# A nanobody against adenosylcobinamide kinase

How can a protein grip a patch of helices and loops where oily and polar side chains lie close together? Covering hydrocarbon releases water and is usually rewarded, but covering a polar group carries a cost unless it finds a new partner. That is the problem this site on bacterial adenosylcobinamide kinase poses for a nanobody of 116 residues.

Target sequence: MGFVFVTGGARSGKSELAVRLGRESGSAVTFIATATAGDAEMEERIRGHRSGRPEHWSTVDAPLALLPAIAAVSTHDFLIVDCLTLWVSNLLESGQSAGEIRALAEGTADELARRRGVVVTNEVGLGIVPANELARTFRDVLGAVNSTFAARAERSLLMVAGRTVELKQA

Starting nanobody: EVQLVESGGGQVETGGSLRLSCQASGSTSGINAMAWFRQRPGKEREFVATIMIRTGFATYGSSVKGRFTISRDNAKSTVYLQMNSLKPEDTAVYYCYAHRKTRQSWGQGTQVTVSS

In silico complex, binder last:
Amino acid sequence: MGFVFVTGGARSGKSELAVRLGRESGSAVTFIATATAGDAEMEERIRGHRSGRPEHWSTVDAPLALLPAIAAVSTHDFLIVDCLTLWVSNLLESGQSAGEIRALAEGTADELARRRGVVVTNEVGLGIVPANELARTFRDVLGAVNSTFAARAERSLLMVAGRTVELKQA
Amino acid sequence: EVQLVESGGGQVETGGSLRLSCQASGSTSGINAMAWFRQRPGKEREFVATIMIRTGFATYGSSVKGRFTISRDNAKSTVYLQMNSLKPEDTAVYYCYAHRKTRQSWGQGTQVTVSS
């Protein structure tokens, strides 16, 4: 058992890769969405543009409660978690502390490592350091969360322009 | 290190109500989330509800949404599951779950039996 950690920039093909891995898994697939689409997230019927994923897949909306959502899924399912980026953003916006977010990420990654699946995130820290403090906090927290998930993943992939590079432990 | 003791199980008629309690003891200050799972005979353990301890954020399984309510009393290190409109399908052993950092803790379970 184990999961694939997929990171990269915006529009790099990460979500398409995750959907492909789900289709190829030979298992029932559960898609765990962390997006808070604001009003749109409350409109389940408007989710018809869910990035081309098959409609028969289970979808779990867990903008904050990601760990329990993963724990609730059958161990026979292939899990798609899309994405850690928004999950961390949501937790910060809800007033969750950086330390608590890191602890949630540790528990969530441990739970996911006992399953088959893929988790999607954004790479941060390769660009210019942001000018405002909130953006710097987000960058630092997500970077730590990404490292936590990557450390527990069976494989880690960096996506650039629809291409992959496999990352190895240093 | 965290001990979970479930209570409140028993037998109840269809349409009835029960309230489960799960009291946490030991190193409770680090609990981030608690949850209820249940296991029906011959089936794998399944999710019922969870709550983020710091914020009170709660999540429910689809089969119990609207009928069950998870709540917390942080002063007593206790979470509750209020189960209303019970159905025979709710018959199961209900397990308390707590996640503290990277450790998961399970209670020993409490039987809930819903008669026709």

The structures are computed, and every effect comes from comparing predicted interfaces, with nothing measured. Numbering is sequential along each chain and follows no antibody scheme. Replacements are always in the nanobody, usually in its binding loops, CDR1, CDR2 and CDR3. The starting design has no reliably predicted position on the target.

## 1. Positions 57 and 99

Q: What does F57V + H99F, in CDR2 and CDR3 respectively, do to the starting design?

A: The pair is predicted to be neutral. One aromatic ring goes and a more hydrophobic ring replaces histidine, but the nanobody's placement remains uncertain, so there are no contacts to interpret. The starting design stays.

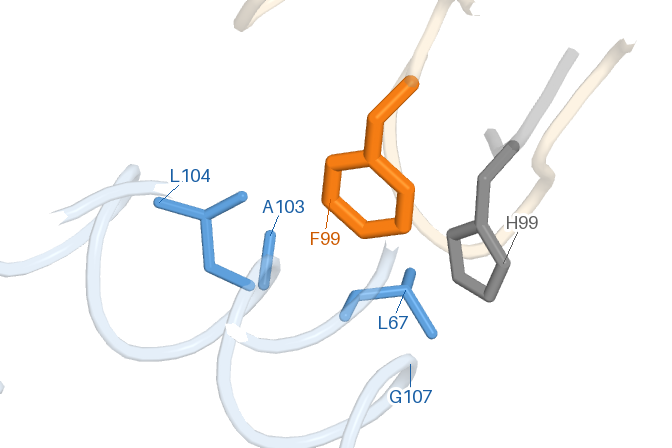
H99F near target L67, A103, L104 and G107, with the old side chain gray, the new one orange and the target's residues blue. Dashes in these pictures mark polar contacts in a single prediction; a bond that most other predictions lack is treated as absent in the text.

## 2. Positions 32 and 55

Q: How about N32I in CDR1 together with T55S in CDR2?

A: The calculation favors this variant, which becomes the best design so far. A definite binding arrangement emerges. I32 rests against target E100 and L104, while S55 hydrogen-bonds to target Q96 and the backbone of S94. Isoleucine plausibly suits a leucine neighbor better than asparagine does, though either replacement could be responsible.

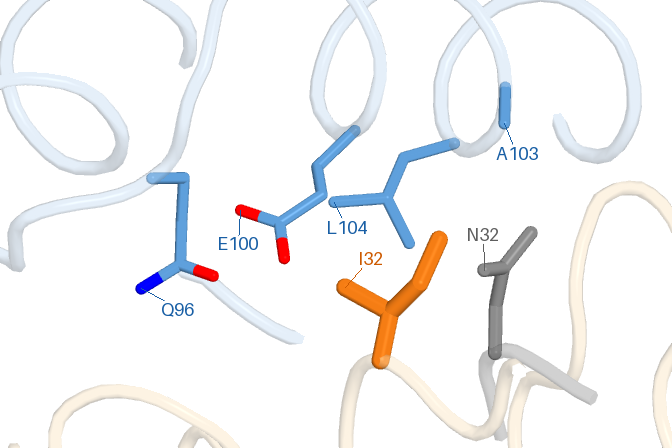
N32I with target Q96, E100, A103 and L104.

## 3. Positions 33 and 55

Q: What follows from adding A33I + S55T, in CDR1 and CDR2?

A: The modelled interaction gets much stronger, and both replacements are kept. A33 had no consistent partner, whereas I33 reaches target L104. The restored T55 gives up the bond to target S94, keeps the one to Q96 and lies against G95. Added nonpolar contact at both positions is a likely explanation.

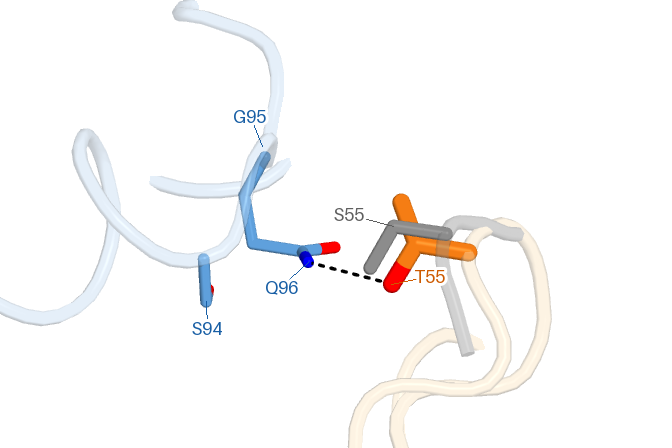
S55T with target S94, G95 and Q96.

## 4. Positions 32 and 99

Q: How does I32H + H99M, in CDR1 and CDR3, compare?

A: It comes out far behind in the prediction and is dropped. Both original side chains touched target L104, and I32 also met E100. Afterwards the complex cannot be placed reliably. A polar ring at 32 and a flexible chain at 99 may cover that leucine poorly.

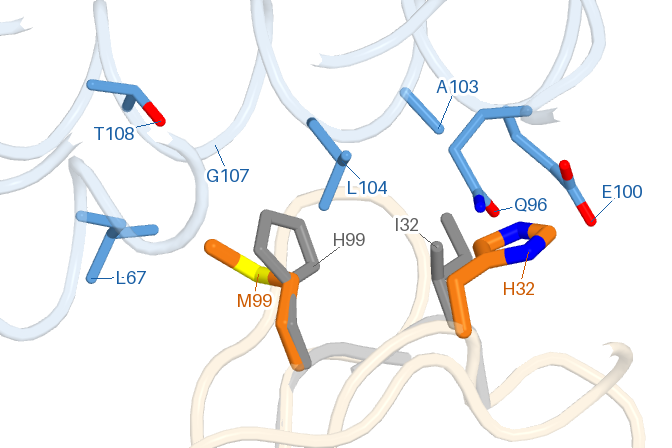
I32H + H99M overlaid on the earlier design's pose, near target L67, E100, A103 and L104.

## 5. Positions 33, 54, 57 and 97

Q: What happens with I33L + R54N + F57P + Y97F, spread over all three loops?

A: This variant is expected to be a weaker binder, so none of it is kept. R54 formed a salt bridge with target E100 and a hydrogen bond to the G95 backbone; the shorter, neutral N54 only hydrogen-bonds to E100. Residue 33 moves from target L104 to A65. P57 still touches target S94, but both it and the nanobody's T59 lose L64. F97 preserves the tyrosine's contacts with target L67 and P68. The lost charge pair and the uncovered leucines are both plausible costs.

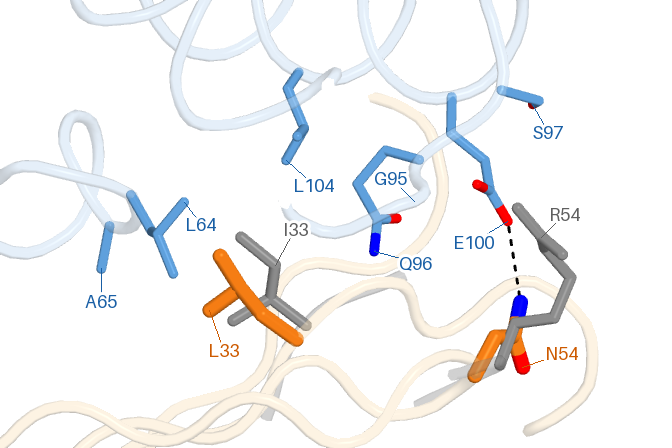
R54N and I33L with target A65, G95, E100 and L104.

## 6. Positions 52, 99, 101 and 103

Q: What about M52F in CDR2, joined by H99F + K101R + R103K in CDR3?

A: The combination is predicted to be beneficial and becomes the best design so far. F52 keeps methionine's contacts with target L64 and Q96 and adds L91. Where H99 met only target L104, F99 also covers L67, A103 and G107. Residue 101 remains marginal, and the nanobody's residue 103 has no regular partner, so the rings probably matter most.

Other contacts shift too. I33 moves from target L104 to P68, and framework residues F47 and W106 gain target A65 and A71, while F37 and T55 leave target A69 and G95. H99F was also in the neutral first variant, so any benefit seems to depend on its companions.

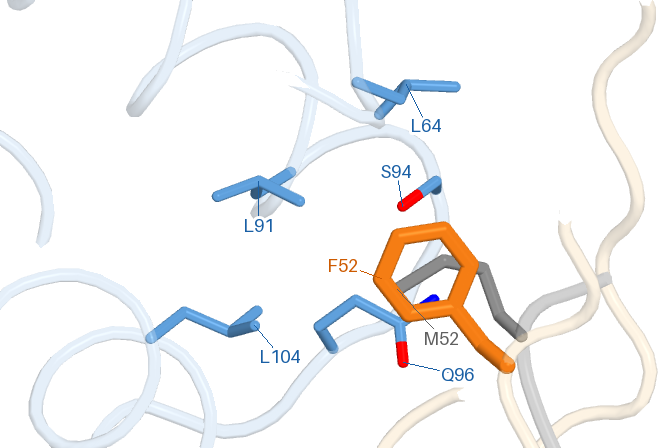
M52F with target L64, L91 and Q96.

## 7. Positions 99 and 101

Q: Within CDR3, what is the effect of F99L + R101N?

A: The modelled interaction gets much weaker, and the pair is discarded. L99 keeps target L67 but loses A103, L104 and G107, while residue 101 only grazes A103 either way. The nanobody's T102 gains target E106 and G107, I33 returns from P68 to L104, and I32 loses E100. Leucine is hydrophobic, but apparently cannot span the surface that the ring covers.

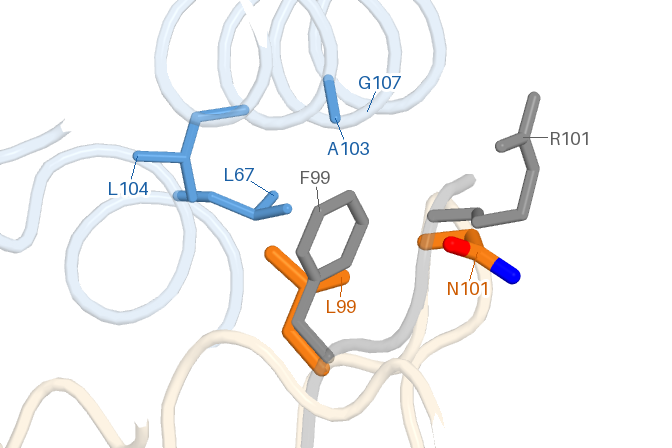
F99L + R101N with target L67, A103, L104 and G107.

## 8. Positions 33, 54, 55 and 102

Q: Where does I33F + R54F + T55N + T102N, involving every loop, lead?

A: The calculation strongly disfavors it, and the best design so far stands. No dependable arrangement survives. Previously I33 touched target P68, R54 bonded to G95 and E100, T55 bonded to Q96, and T102 skimmed E106 and D110. Phenylalanine cannot reproduce arginine's polar bonds, which is one possible cause among these changes.

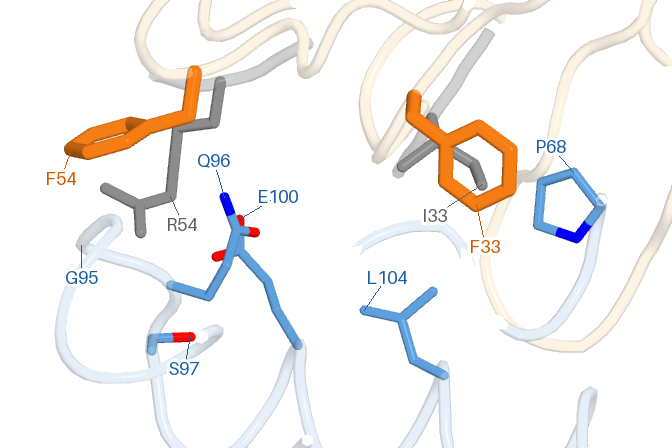
R54F and I33F near target P68, G95, E100 and L104.

## 9. Positions 32 and 50

Q: How does the nanobody take I32D in CDR1 with T50V in CDR2?

A: The pair is predicted to be highly deleterious and is left behind. I32 lay against target E100 and L104, and T50 against A65; now the placement is uncertain. Valine is close to threonine in shape, so suspicion falls more on aspartate, which would bring a negative charge beside a glutamate.

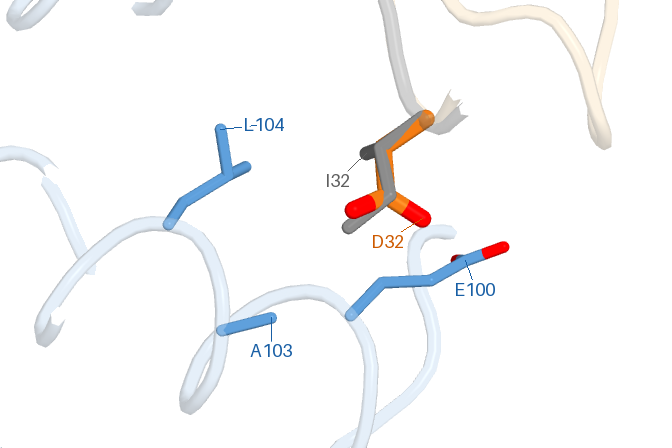
I32D superimposed on the earlier design's pose, beside target E100, A103 and L104.

## 10. Positions 57 and 99

Q: What comes of F57T in CDR2 plus F99H in CDR3?

A: This variant comes out behind in the prediction and is not adopted. F57 sat against target L64 and S94, which T57 merely brushes, along with Q96. H99 holds target L67 and L104 but loses A103 and G107. Elsewhere I33 gains target L104 and T102 gains E106, while F47 loses A65. Smaller, more polar side chains seem to cover less of the site.

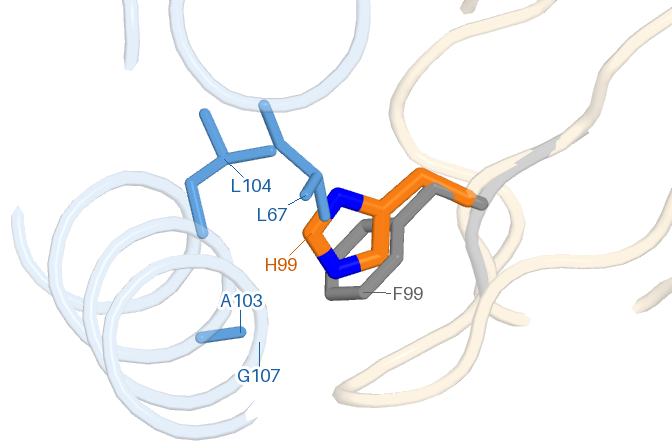
F99H with target L67, A103, L104 and G107.

## 11. Positions 33, 55, 99 and 102

Q: What if I33V + T55I + F99M + T102I are made together across the three loops?

A: A much weaker binder is expected, with no trustworthy placement, and the variant is dropped. The replacements shorten the side chain that met target P68, remove the hydroxyl that bonded to Q96, and take the ring off the patch around L67 and L104. T102 had little contact to lose. Every new residue is nonpolar, so hydrophobicity alone is evidently insufficient.

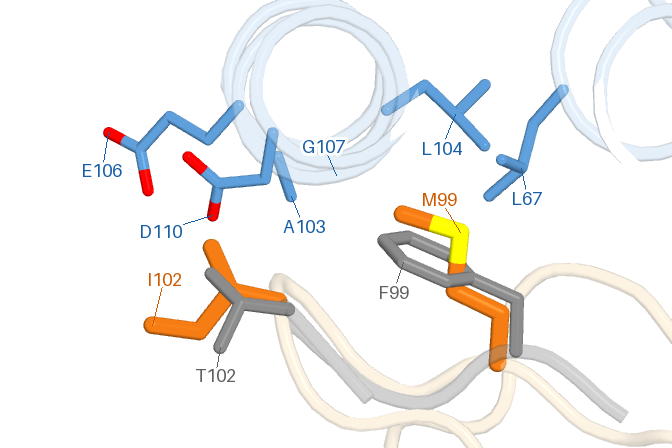
F99M and T102I near target L67, L104, E106, G107 and D110.

## 12. Positions 57 and 104

Q: How does F57V in CDR2 fare alongside Q104I in CDR3?

A: The modelled interaction gets stronger, making this the best design so far. V57 keeps target S94 but lets go of L64. The nanobody's Q104 touched target L67 and hydrogen-bonded to E111, whereas I104 simply leans on E111. F37 gains target A71, T55 settles against Q96, and F47 loses A65. With direct contacts lost, these changes do not readily explain the gain.

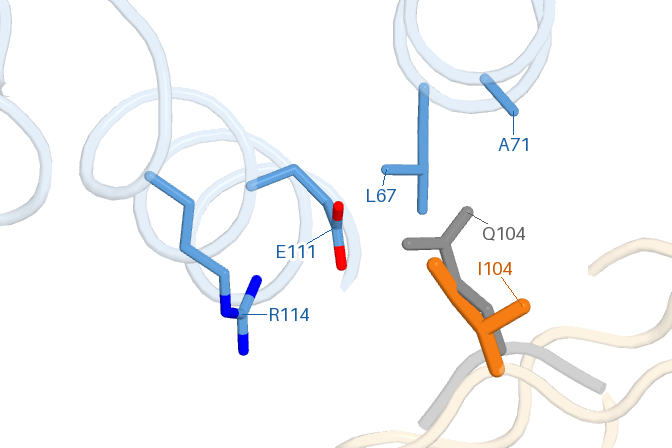
Q104I with target L67, A71, E111 and R114.

## 13. Positions 50 and 55

Q: Within CDR2, what does T50K + T55M do?

A: It is strongly disfavored by the calculation and set aside. T50 touched target A65, and T55 both rested on and hydrogen-bonded to Q96. The variant has no reliable position. Lysine may be too long and charged for a place beside alanine, and methionine lacks threonine's hydroxyl.

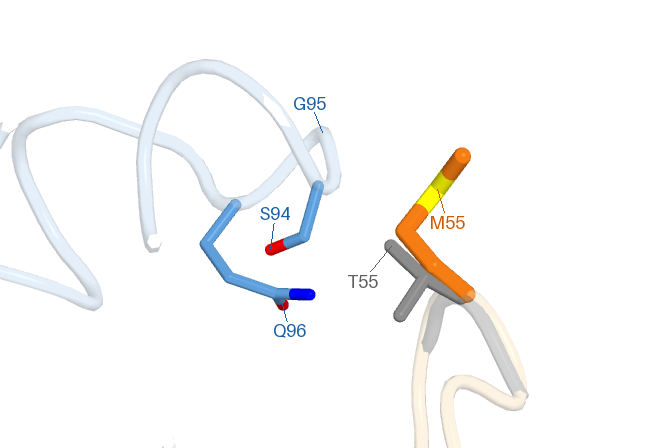
T55M laid over the earlier design's pose, near target S94, G95 and Q96.

## 14. Positions 52 and 54

Q: Staying in CDR2, what about F52I + R54L?

A: The pair falls far behind in the prediction and is not kept. The complex again becomes uncertain. Isoleucine may not reach across target L64, L91 and Q96 as F52 did, and leucine can supply neither R54's salt bridge to target E100 nor its side-chain hydrogen bond to G95.

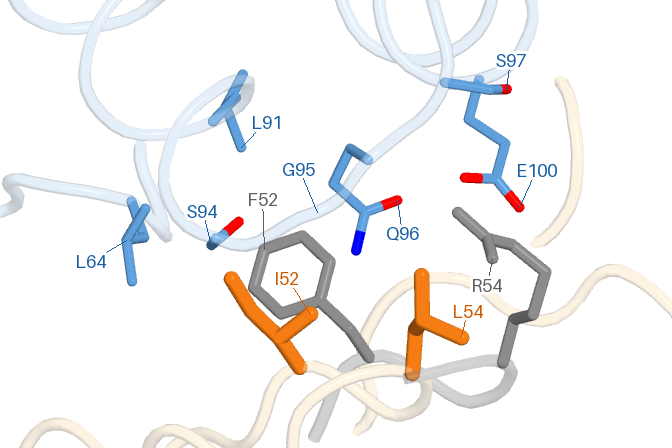
F52I + R54L near target L64, L91, G95, Q96 and E100.

## 15. Positions 33, 50, 52 and 55

Q: What is the result of I33L in CDR1 with T50S + F52W + T55S in CDR2?

A: The set is predicted to be deleterious, so nothing carries forward. L33 still meets target P68, and W52 adds L104 to the phenylalanine's contacts. However, S50 hardly reaches target A65, and S55 keeps the hydrogen bond to Q96 without the snug fit. The nanobody's I104 shifts from target E111 to L67. The missing threonine methyl groups may matter here, although T55S was part of a favored variant in an earlier setting.

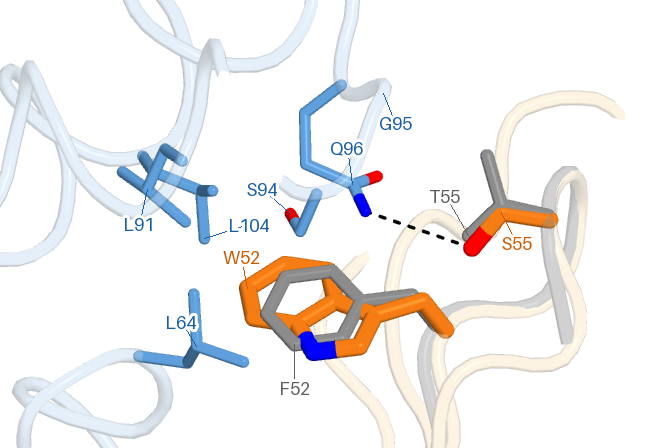
F52W and T55S with target L64, L91, Q96 and L104.

## 16. Positions 55 and 99

Q: How does T55F + F99E, in CDR2 and CDR3, turn out?

A: The modelled interaction weakens greatly, and the variant is discarded. F55 trades the bond and contact with target Q96 for contact with G95. E99 retains only target L67, probably because a carboxylate suits this nonpolar patch poorly. The nanobody's I33, I104 and W106 also lose target P68, E111 and A71, respectively.

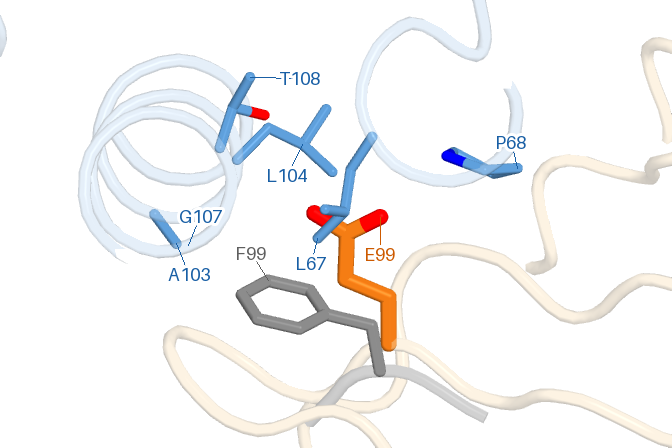
F99E with target L67, A103, L104 and G107.

## 17. Positions 52 and 99

Q: And F52I in CDR2 combined with F99R in CDR3?

A: This is expected to be a far weaker binder and is dropped. The rings that covered target L64 and L91 on one side, and L67 and L104 on the other, are both gone, and no convincing arrangement remains. Arginine would put a charge against hydrocarbon, though its effect cannot be separated from that of isoleucine.

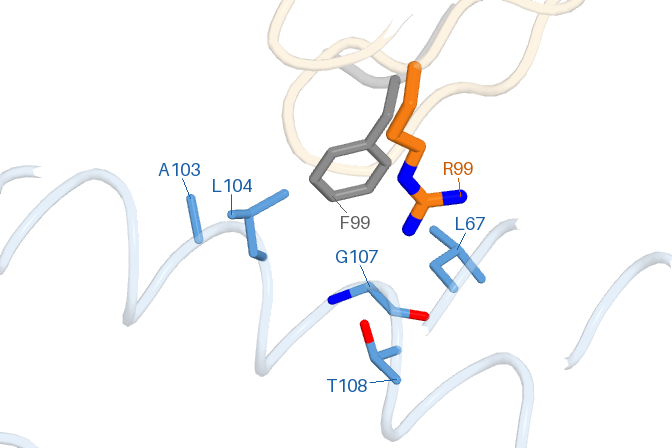
F99R near target L67, A103, L104 and G107.

## 18. Positions 32 and 99

Q: What does I32R in CDR1 with F99Y in CDR3 bring?

A: The calculation disfavors the pair, and it is not retained. Y99 keeps the phenylalanine's contacts and adds hydrogen bonds to the backbone of target A103 and G107. R32 leaves target E100 and L104 for A103, forming no salt bridge. F52 gains target L104, but the nanobody's Y97, I104 and W106 lose target P68, E111 and A71. These losses may outweigh the new bonds; tyrosine alone is untested.

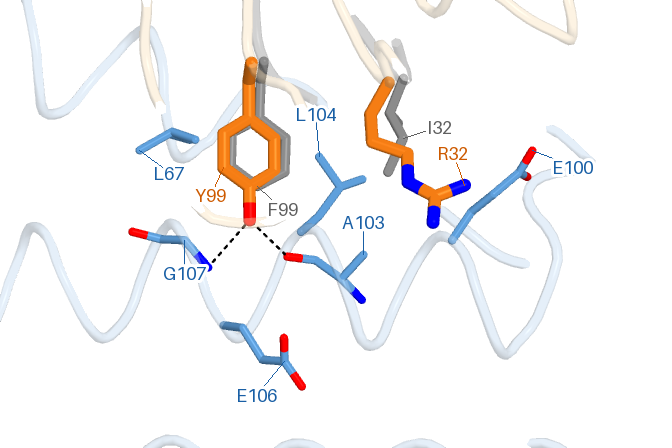
F99Y + I32R with target L67, E100, A103, L104 and G107.

## The resulting design

The best design overall is variant 12, which carries N32I + A33I + M52F + F57V + H99F + K101R + R103K + Q104I. It comes out far ahead of the start in the prediction, with a confidently modelled interface.

Final nanobody: EVQLVESGGGQVETGGSLRLSCQASGSTSGIIIMAWFRQRPGKEREFVATIFIRTGVATYGSSVKGRFTISRDNAKSTVYLQMNSLKPEDTAVYYCYAFRRTKISWGQGTQVTVSS

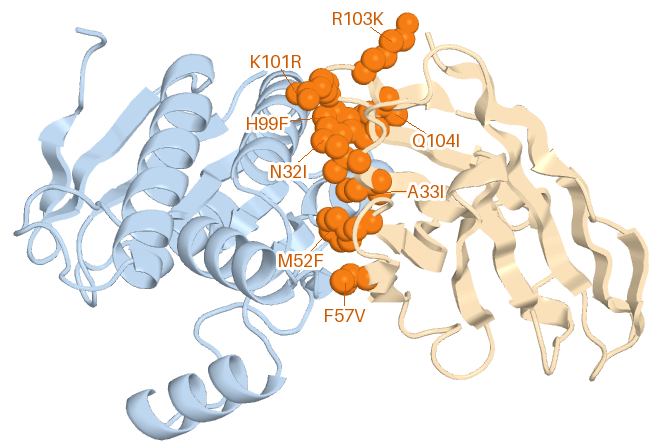
The whole final complex, with the target pale blue, the nanobody pale orange and the side chains that differ from the start as orange spheres.

## What this target wants

Because replacements always came in groups, preferences at single positions are inferences. The predictions favor a hydrophobic center with aromatic rings: F99 over target L67, A103, L104 and G107, and F52 against target L64, L91 and Q96. Isoleucines suit CDR1, with I32 beside target E100 and L104 and I33 on P68.

At the polar edge, they favor R54, paired with target E100 and the G95 backbone, and T55, which offers target Q96 both a hydroxyl and close contact. The nanobody's T50, V57, T59, Y97 and I104, with framework residues F37, F47 and W106, complete the interface.

The calculation disfavors variants with charged or aliphatic residues at 99, isoleucine at 52, polar or charged residues at 32, no arginine at 54, or no hydroxyl at 55. Extra hydrophobicity or hydrogen bonds do not guarantee a predicted gain when existing contacts are lost along the way.